User: The target is an ArsR-family transcriptional regulator from Kutzneria sp.

Target sequence: MRMPAEPASLASVTETALSTAEAEELAHVLRAIADPVRLRLLSLIATHPGGQACVYDLSSEFDLTGPTISHHLKVLRAAGLVGTTRDGNRIHHWVVPASLARLSIALAPKESV

Starting minibinder sequence: HNMTRAERIVAYRKFLVKLEKSIAHDEADHAKWAAKLAKDPDGEEADMIRDYLAFLEEYIEENKEDYRKTLAKLEADLAA

Computed backbone of the complex, before any changes:
């Protein structure tokens, strides 16, 4: 199983002012999902039976070519949002739950007192 | 569940068929996109096609390695 590069904990936007480096890291992750195709890929992978899908499964769902799907998945993997696992004779992609949780926490509103 | 020797042989043969089909499919896809790249090597999508071909090559090699390993296991069980 090939795990994505896991980013360090993402800093909270609402808890303290972000440093330049913290803003850059968060923006990198946000840019990876700021695309309708990539958002749809994340959703299709997450909702696919078994919680994972190969390139050919995803190609059948889109009017997009294998190279194009593969490119978008590479962007998501580089941001740590998608992992790969080898399931027998196929490489499957799955959404990294910890990465989604970290992003959710980073953007969560500051809890009221 | 502990698999018997007979059950392992059936499983290995089934997996070898799956690997063979995957390798053939991926090699056909590789040939298709390599031909498209050759016709337009400086096209807008050329870099994406090159990346996809590299992905397929790595994946094909991994499946060929599993084929070799699985075949060796099958031959060992058949000889026992």
């Amino acid at each position: 199983m090939r795990m994505p590069a896991e980013p360090a904990s993402l800093a909270s936007v609402t808890e303290t002012a972000l440093s330049t480096a913290e803003a850059e890291e968060l923006a990198h992750v946000l840019r990876a999902i700021a695309d309708p195709v990539r958002l749809r890929l994340l959703s299709l992978i997450a909702t696919h039976p078994g919680g994972q899908a190969c390139v050919y499964d995803l190609s059948s769902e889109f009017d997009l070519t294998g190279p194009t799907i593969s490119h978008h998945l590479k962007v998501l993997r580089a941001a740590g949002l998608v992992g790969t696992t080898r399931d027998g004779n196929r490489i499957h992609h799955w959404v990294v739950p910890a990465s989604l949780a970290r992003l959710s926490i980073a953007l969560a509103p500051k809890e009221s007192v | 569940h502990n698999m018997t020797r007979a059950e392992r042989i059936v499983a290995y043969r089934k997996f070898l068929v799956k690997l063979e089909k995957s390798i053939a499919h991926d090699e056909a896809d590789h040939a298709k996109w390599a031909a498209k790249l050759a016709k337009d090597p400086d096209g807008e999508e050329a870099d994406m096609i090159r990346d996809y071909l590299a992905f397929l090559e790595e994946y094909i090699e991994e499946n060929k390695e599993d084929y070799r390993k699985t075949l060796a296991k099958l031959e060992a069980d058949l000889a026992a």

All structures here are computed, and each effect comes from comparing predicted interfaces rather than from measurement.

What does p.Lys18Gln + p.Asp66Asn do to the binder?

Expert: The mutant ranks about level with the starting design, which remains the running best. Lys18, in the binder's first helix, only grazes the target's loop residue Asn89, whereas Gln18 forms a backbone hydrogen bond with it. In the second helix, neutral Asn66 gives up Asp66's salt bridge to the target's Arg86. The changes may cancel, or each may matter little.

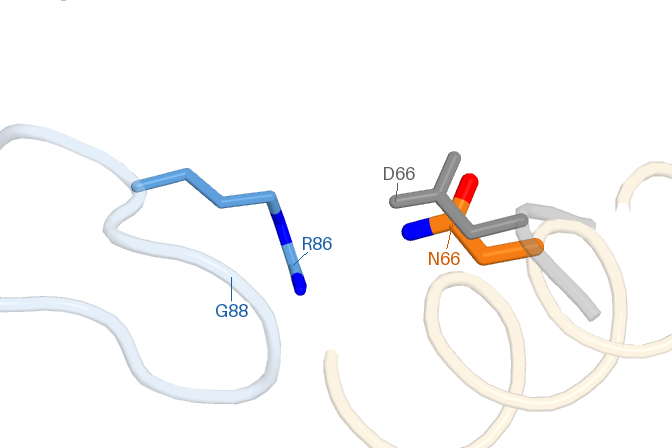
The p.Asp66Asn mutation beside target Arg86 and Gly88, with the old side chain gray, the new one orange and target residues blue. In every panel, a dashed line is a polar contact in that particular model; the discussion ignores those that don't recur across predictions.

User: What about p.Lys18Ala + p.Asp26Gln?

Expert: Computed binding is essentially unchanged, so neither mutation is kept. Ala18 stays at the fringe of the interface. Gln26, in the first helix, loses Asp26's hydrogen bond to target Tyr56 and salt bridge to target Arg90. The binder's Asp29 takes over bonding to Tyr56, which may compensate.

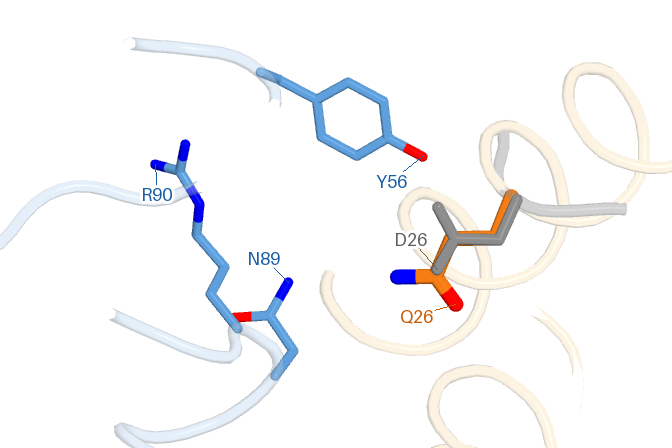
The p.Asp26Gln mutation with target Tyr56, Asn89 and Arg90.

User: What happens with p.Tyr59Glu?

Expert: It is predicted to boost binding greatly and becomes the running best. Tyr59, in the second helix, lies against target Asn89, Arg90 and Ile91 and hydrogen-bonds to their backbone. Glu59 still rests against Arg90 and Ile91 and keeps the bond to Ile91's backbone, while adding a salt bridge to Arg90. A carboxylate probably suits this arginine-bearing strand better than a neutral ring does.

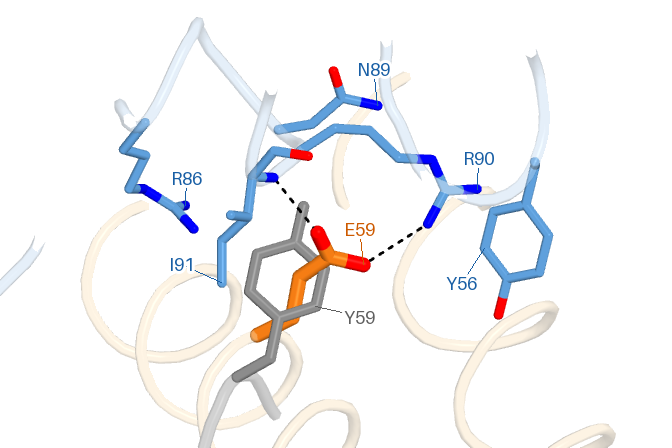
The p.Tyr59Glu mutation with target Arg86, Asn89, Arg90 and Ile91.

User: And p.Lys18Met + p.Ser22Gly?

Expert: This mutant ranks better, and both mutations join Glu59 in the running best. Lys18 now leans on target Asn89; Met18 also reaches Gly88 and makes a backbone hydrogen bond with Asn89. A helical turn away, Gly22 trades Ser22's contacts with Asn89 for a backbone hydrogen bond with target Arg90. Removing the side chain may let the helix settle closer to the loop, though the pair's effects are not separated here.

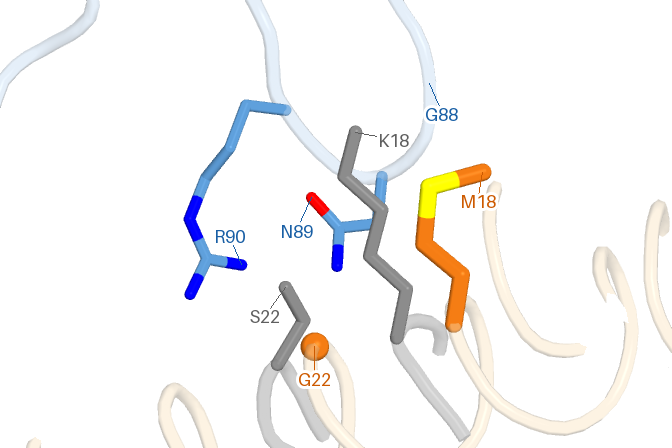
The p.Lys18Met and p.Ser22Gly mutations with target Gly88, Asn89 and Arg90.

User: How does p.Glu58Ser fare?

Expert: Computed binding goes down, so Glu58 stays. From the second helix, it forms a salt bridge with Arg2 near the target's N terminus. Short, uncharged serine hardly reaches that arginine, which plausibly accounts for the loss.

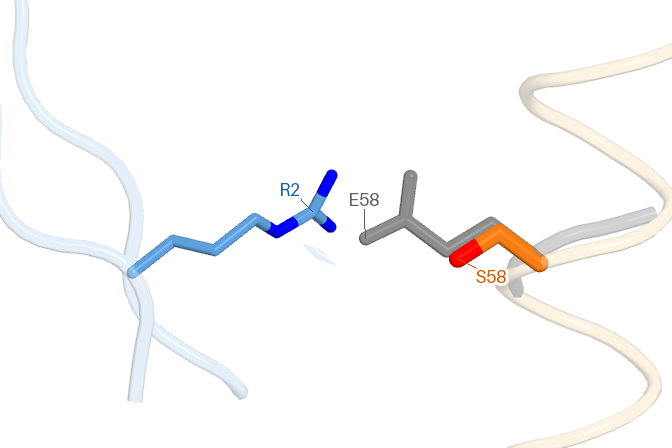
The p.Glu58Ser mutation with target Arg2.

User: What is the effect of p.Leu19Val?

Expert: The mutant is predicted to bind worse and is dropped. Leu19, in the first helix, only brushes target Arg86 and Asn89, and Val19 brushes Asn89, so the contacts explain little. Valine's branching near the backbone generally suits helices less well, which could contribute.

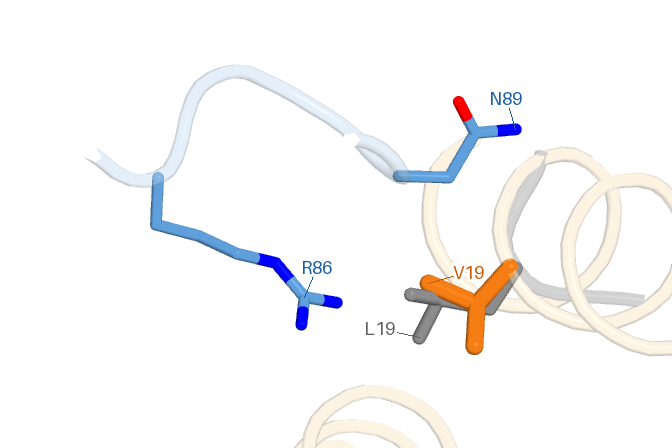
The p.Leu19Val mutation with target Arg86 and Asn89.

User: What about p.Leu19Phe + p.Phe55Tyr?

Expert: It ranks about the same, leaving the running best in place. Phe19 is as peripheral as leucine despite its bulk. In the second helix, Tyr55 covers target Val55 and Ile91 just as Phe55 does, suggesting that either ring suits this nonpolar patch.

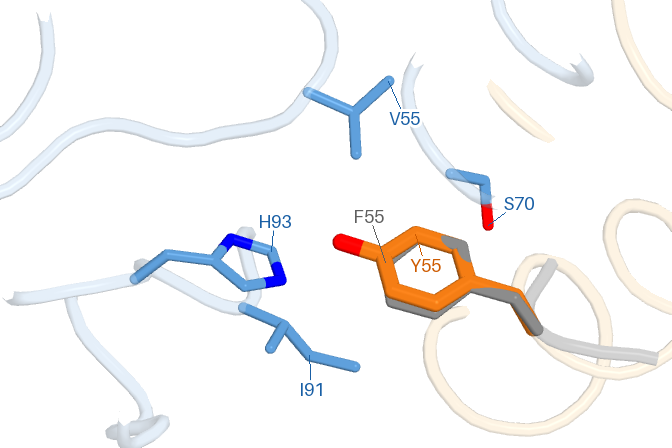
The p.Phe55Tyr mutation with target Val55, Ser70, Ile91 and His93.

User: What does p.Gly22Val + p.Glu59Asp give?

Expert: It is predicted to impair binding severely and is discarded. The complex cannot be modelled reliably, so there are no new contacts to read. Valine adds bulk where Gly22's backbone meets target Arg90, and aspartate shortens the side chain that reaches target Arg90 and Ile91. Either could be responsible.

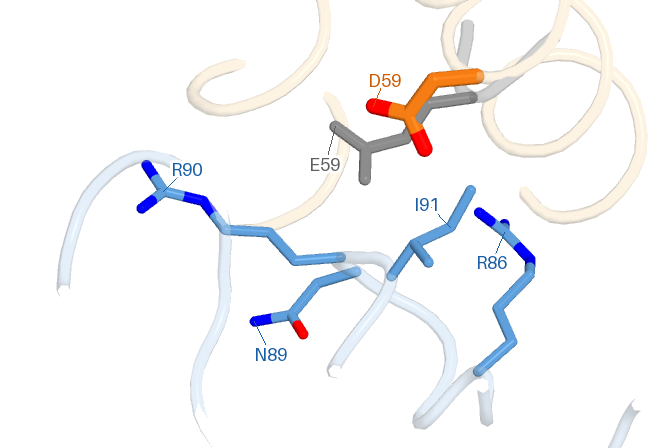
The p.Glu59Asp mutation with target Arg86, Asn89, Arg90 and Ile91.

User: And p.Tyr52Phe + p.Glu59Arg?

Expert: This mutant ranks far worse, again without a trustworthy placement on the target, and is not kept. Tyr52, in the second helix, lies against the target's helical Gly66, Pro67 and Ser70, and phenylalanine removes only its hydroxyl. Arg59 puts a positive charge where Glu59 pairs with target Arg90. Repulsion seems the likelier cause, although it is not isolated.

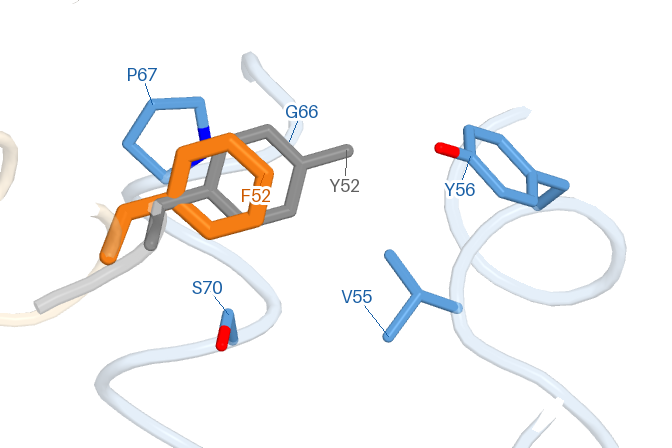
The p.Tyr52Phe mutation with target Val55, Tyr56, Gly66, Pro67 and Ser70.

User: How does p.Gly22Ser + p.His25Glu compare?

Expert: Computed binding goes down sharply, and the running best stands. In the first helix, Glu25 exchanges His25's contact with target Tyr56 for a salt bridge to target Arg90. Ser22 regains its hydrogen bond to target Asn89, but the binder's Met18 loses its contact with Gly88 and its backbone bond with Asn89, while Glu59 no longer rests against Ile91. The restored side chain may be nudging the binder away from the loop.

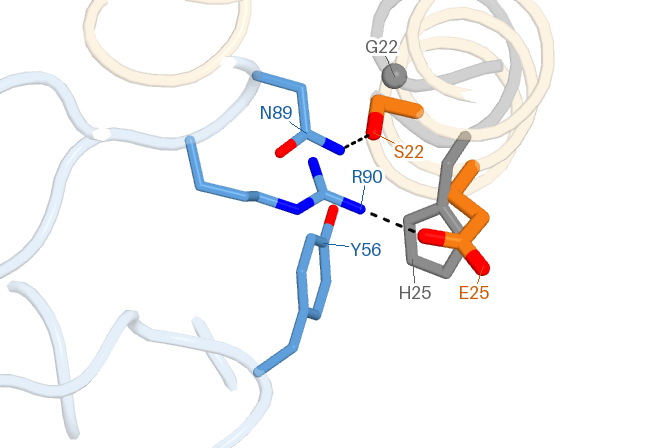
The p.Gly22Ser and p.His25Glu mutations with target Tyr56, Asn89 and Arg90.

User: What happens with p.Asn63Glu?

Expert: It is predicted to diminish binding greatly, so Asn63 stays. This second-helix asparagine hydrogen-bonds to target Arg86 and to the backbone of Asn89. Glu63 still bonds to Asn89 but loses Arg86, despite their opposite charges. The backbone bonds of binder Met18 and Gly22 also disappear. The site probably needs a compact amide that can both donate and accept hydrogen bonds.

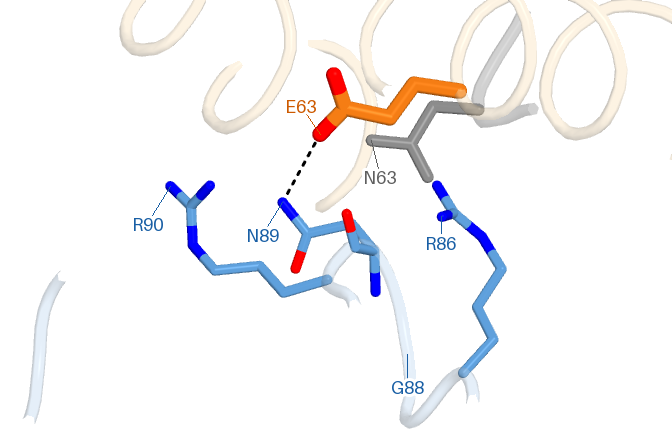
The p.Asn63Glu mutation with target Arg86, Gly88, Asn89 and Arg90.

User: What about p.Asp26Ser + p.Phe55Tyr?

Expert: Predicted binding holds steady, and neither mutation is carried forward. Ser26 replaces aspartate's links to target Tyr56 and Arg90 with a hydrogen bond to Arg90. Tyr55 keeps its nonpolar contacts and adds a hydrogen bond to target His93. The binder's His25 now bonds to Arg90, and its Asp29 and Tyr52 to Tyr56, so neighbors seem able to cover for Asp26.

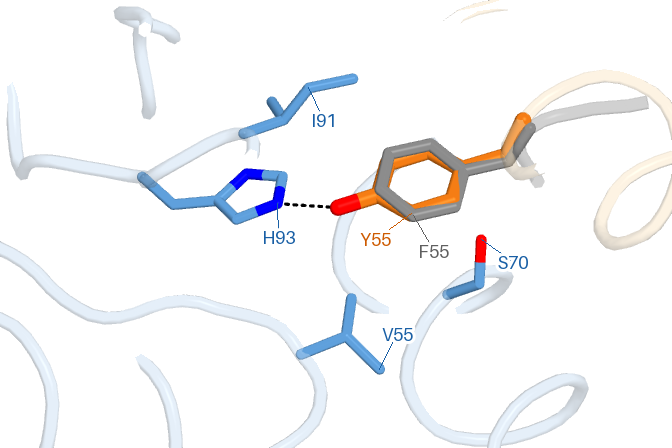
The p.Phe55Tyr mutation with target Val55, Ser70, Ile91 and His93.

User: And p.Gly22Leu + p.Asp51Gly?

Expert: The mutant is predicted to bind much worse and is set aside. Leu22 presses against target Asn89 and Arg90 in place of glycine's backbone bond, and binder Met18 and Glu59 lose the same contacts as with Ser22, which suggests crowding. However, Gly51 also removes the second helix's salt bridge to target Lys74 and may loosen that helix.

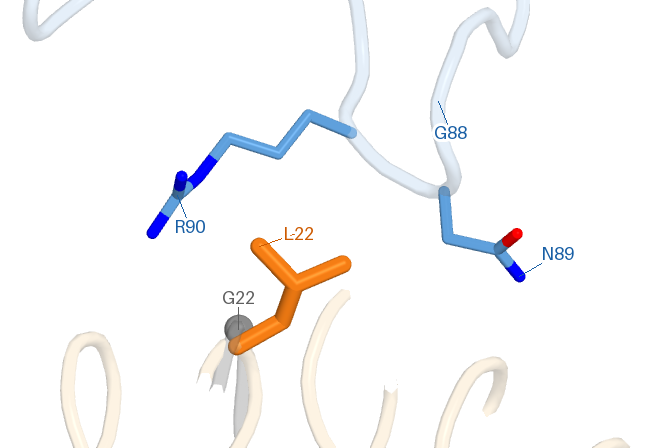
The p.Gly22Leu mutation with target Gly88, Asn89 and Arg90.

User: What does p.Trp33Met + p.Asn63Ser do?

Expert: It ranks far worse, with no dependable model of the complex, so both mutations are dropped. Trp33, in the first helix, lays a broad ring against target Thr65 and Pro67, which slender methionine may not cover. Serine may be too short for Asn63's bonds to target Arg86 and Asn89. Their shares of the loss are unknown.

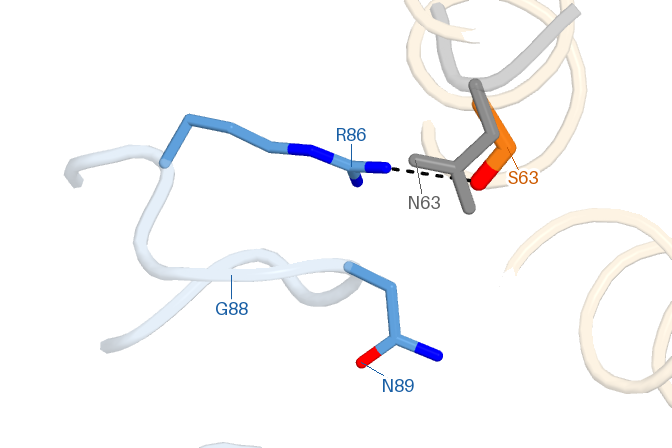
The p.Asn63Ser mutation with target Arg86, Gly88 and Asn89.

User: How about p.Asp29Tyr + p.Ile49Leu?

Expert: The pair is predicted to impair binding and is not kept. In the first helix, Tyr29 rests against target Tyr56, which Asp29 only skims. In the second, Leu49 meets target Pro67 as isoleucine does. Binder Gly22 loses its backbone bond, but it also does so in the neutral Ser26 mutant, so the contacts offer no clear explanation.

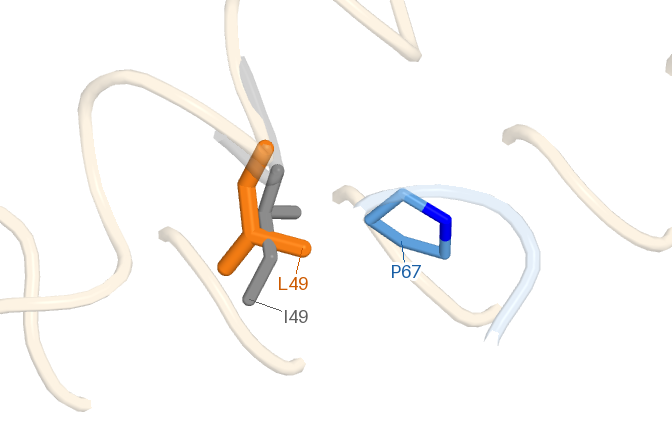
The p.Ile49Leu mutation with target Pro67.

User: What is the result of p.His25Glu + p.Glu59Asp?

Expert: Computed binding goes down, and the running best is unchanged. Glu25 again leaves target Tyr56 to pair with Arg90. Asp59 forms salt bridges with target Arg86 and Arg90, but lacks Glu59's snug fit against Arg90 and Ile91 and its bond to Ile91's backbone. Glutamate's reach may matter as well as its charge.

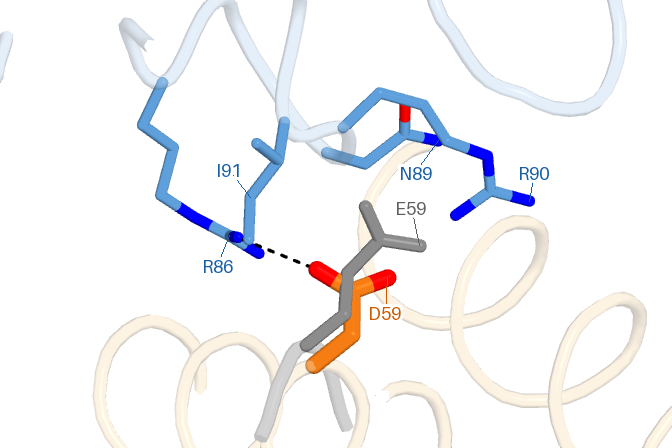
The p.Glu59Asp mutation with target Arg86, Asn89, Arg90 and Ile91.

User: And p.His25Glu + p.Glu62Gly?

Expert: This mutant is predicted to improve binding and becomes the running best. Glu25 pairs with target Arg90, while Gly62, in the second helix, gives up salt bridges to target Arg2 and Arg86. Binder Leu19 gains contact with Asn89 and Phe55 with His93, although Gly22's backbone bond goes. Neither mutation is tested alone, but this result suggests that Ser22 and Asp59 drive the losses in the earlier Glu25 mutants.

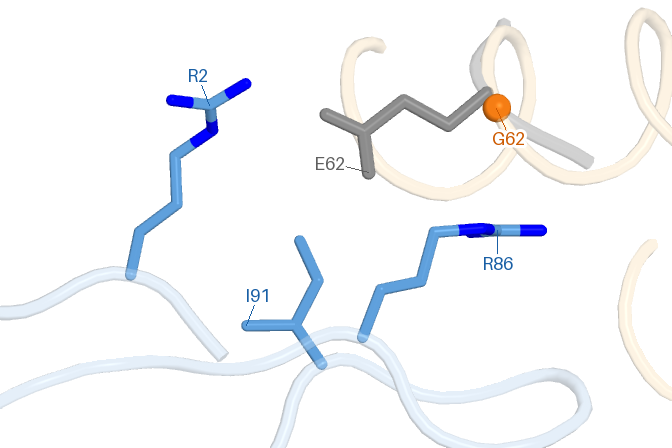
The p.Glu62Gly mutation with target Arg2, Arg86 and Ile91.

User: What happens with p.Met18Lys?

Expert: It ranks about equally, so Met18 stays. Lys18 loses the contact with target Gly88 but keeps the contact and backbone bond with Asn89. This hints that Gly22 supplies most of the earlier gain from p.Lys18Met + p.Ser22Gly, though the background now differs.

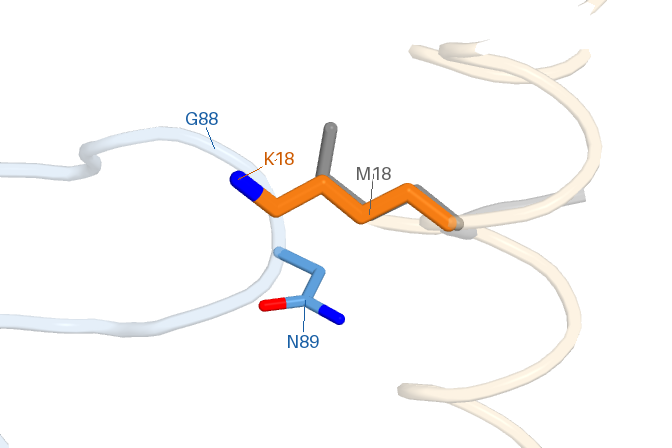
The p.Met18Lys mutation with target Gly88 and Asn89.

User: Which design is best overall, and what does this target want from a binder?

Expert: The best carries p.Lys18Met + p.Ser22Gly + p.His25Glu + p.Tyr59Glu + p.Glu62Gly. It ranks far better than the start, and its interface is predicted with confidence.

Its sequence is: HNMTRAERIVAYRKFLVMLEKGIAEDEADHAKWAAKLAKDPDGEEADMIRDYLAFLEEEIEGNKEDYRKTLAKLEADLAA

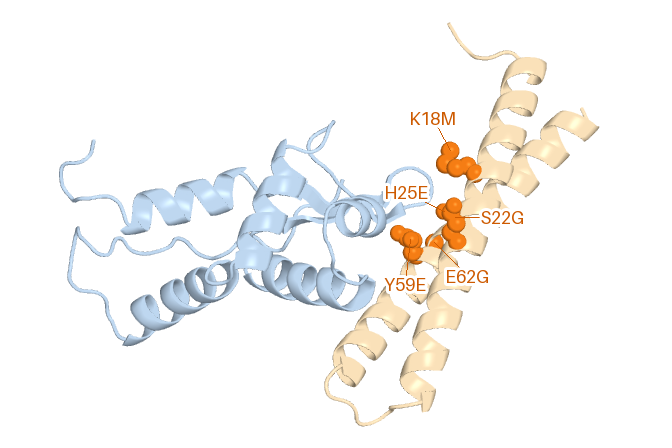
The whole final complex, with the target pale blue, the binder pale orange and side chains that differ from the start as orange spheres.

The predictions favor a close fit around the target's stretch from Arg86 to Ile91. The clearest preferences are binder Glu59, with the charge and length to engage Arg90 and Ile91, and Asn63, whose amide links Arg86 and Asn89. Glu58 is preferred to serine, although in the final model it rests against Ile91 instead of pairing with Arg2. Glycine appears best at binder position 22, and Glu25 with Gly62 is favored as a pair.

An aromatic ring at binder position 55 covers target Val55 and Ile91. Binder Trp33, Ile49 and Tyr52 surround target Pro67, and Asp51 pairs with Lys74, but none of these is changed alone, so their importance is uncertain. Binder positions 18, 26 and 66 appear tolerant.

The predictions disfavor Glu63 and Val19 in the binder and, judging from paired mutations, any added bulk at position 22, a shorter or positive side chain at 59, and Ser63. Even on this arginine-rich surface, an extra acid appears useful only where it preserves the fit against the loop and strand.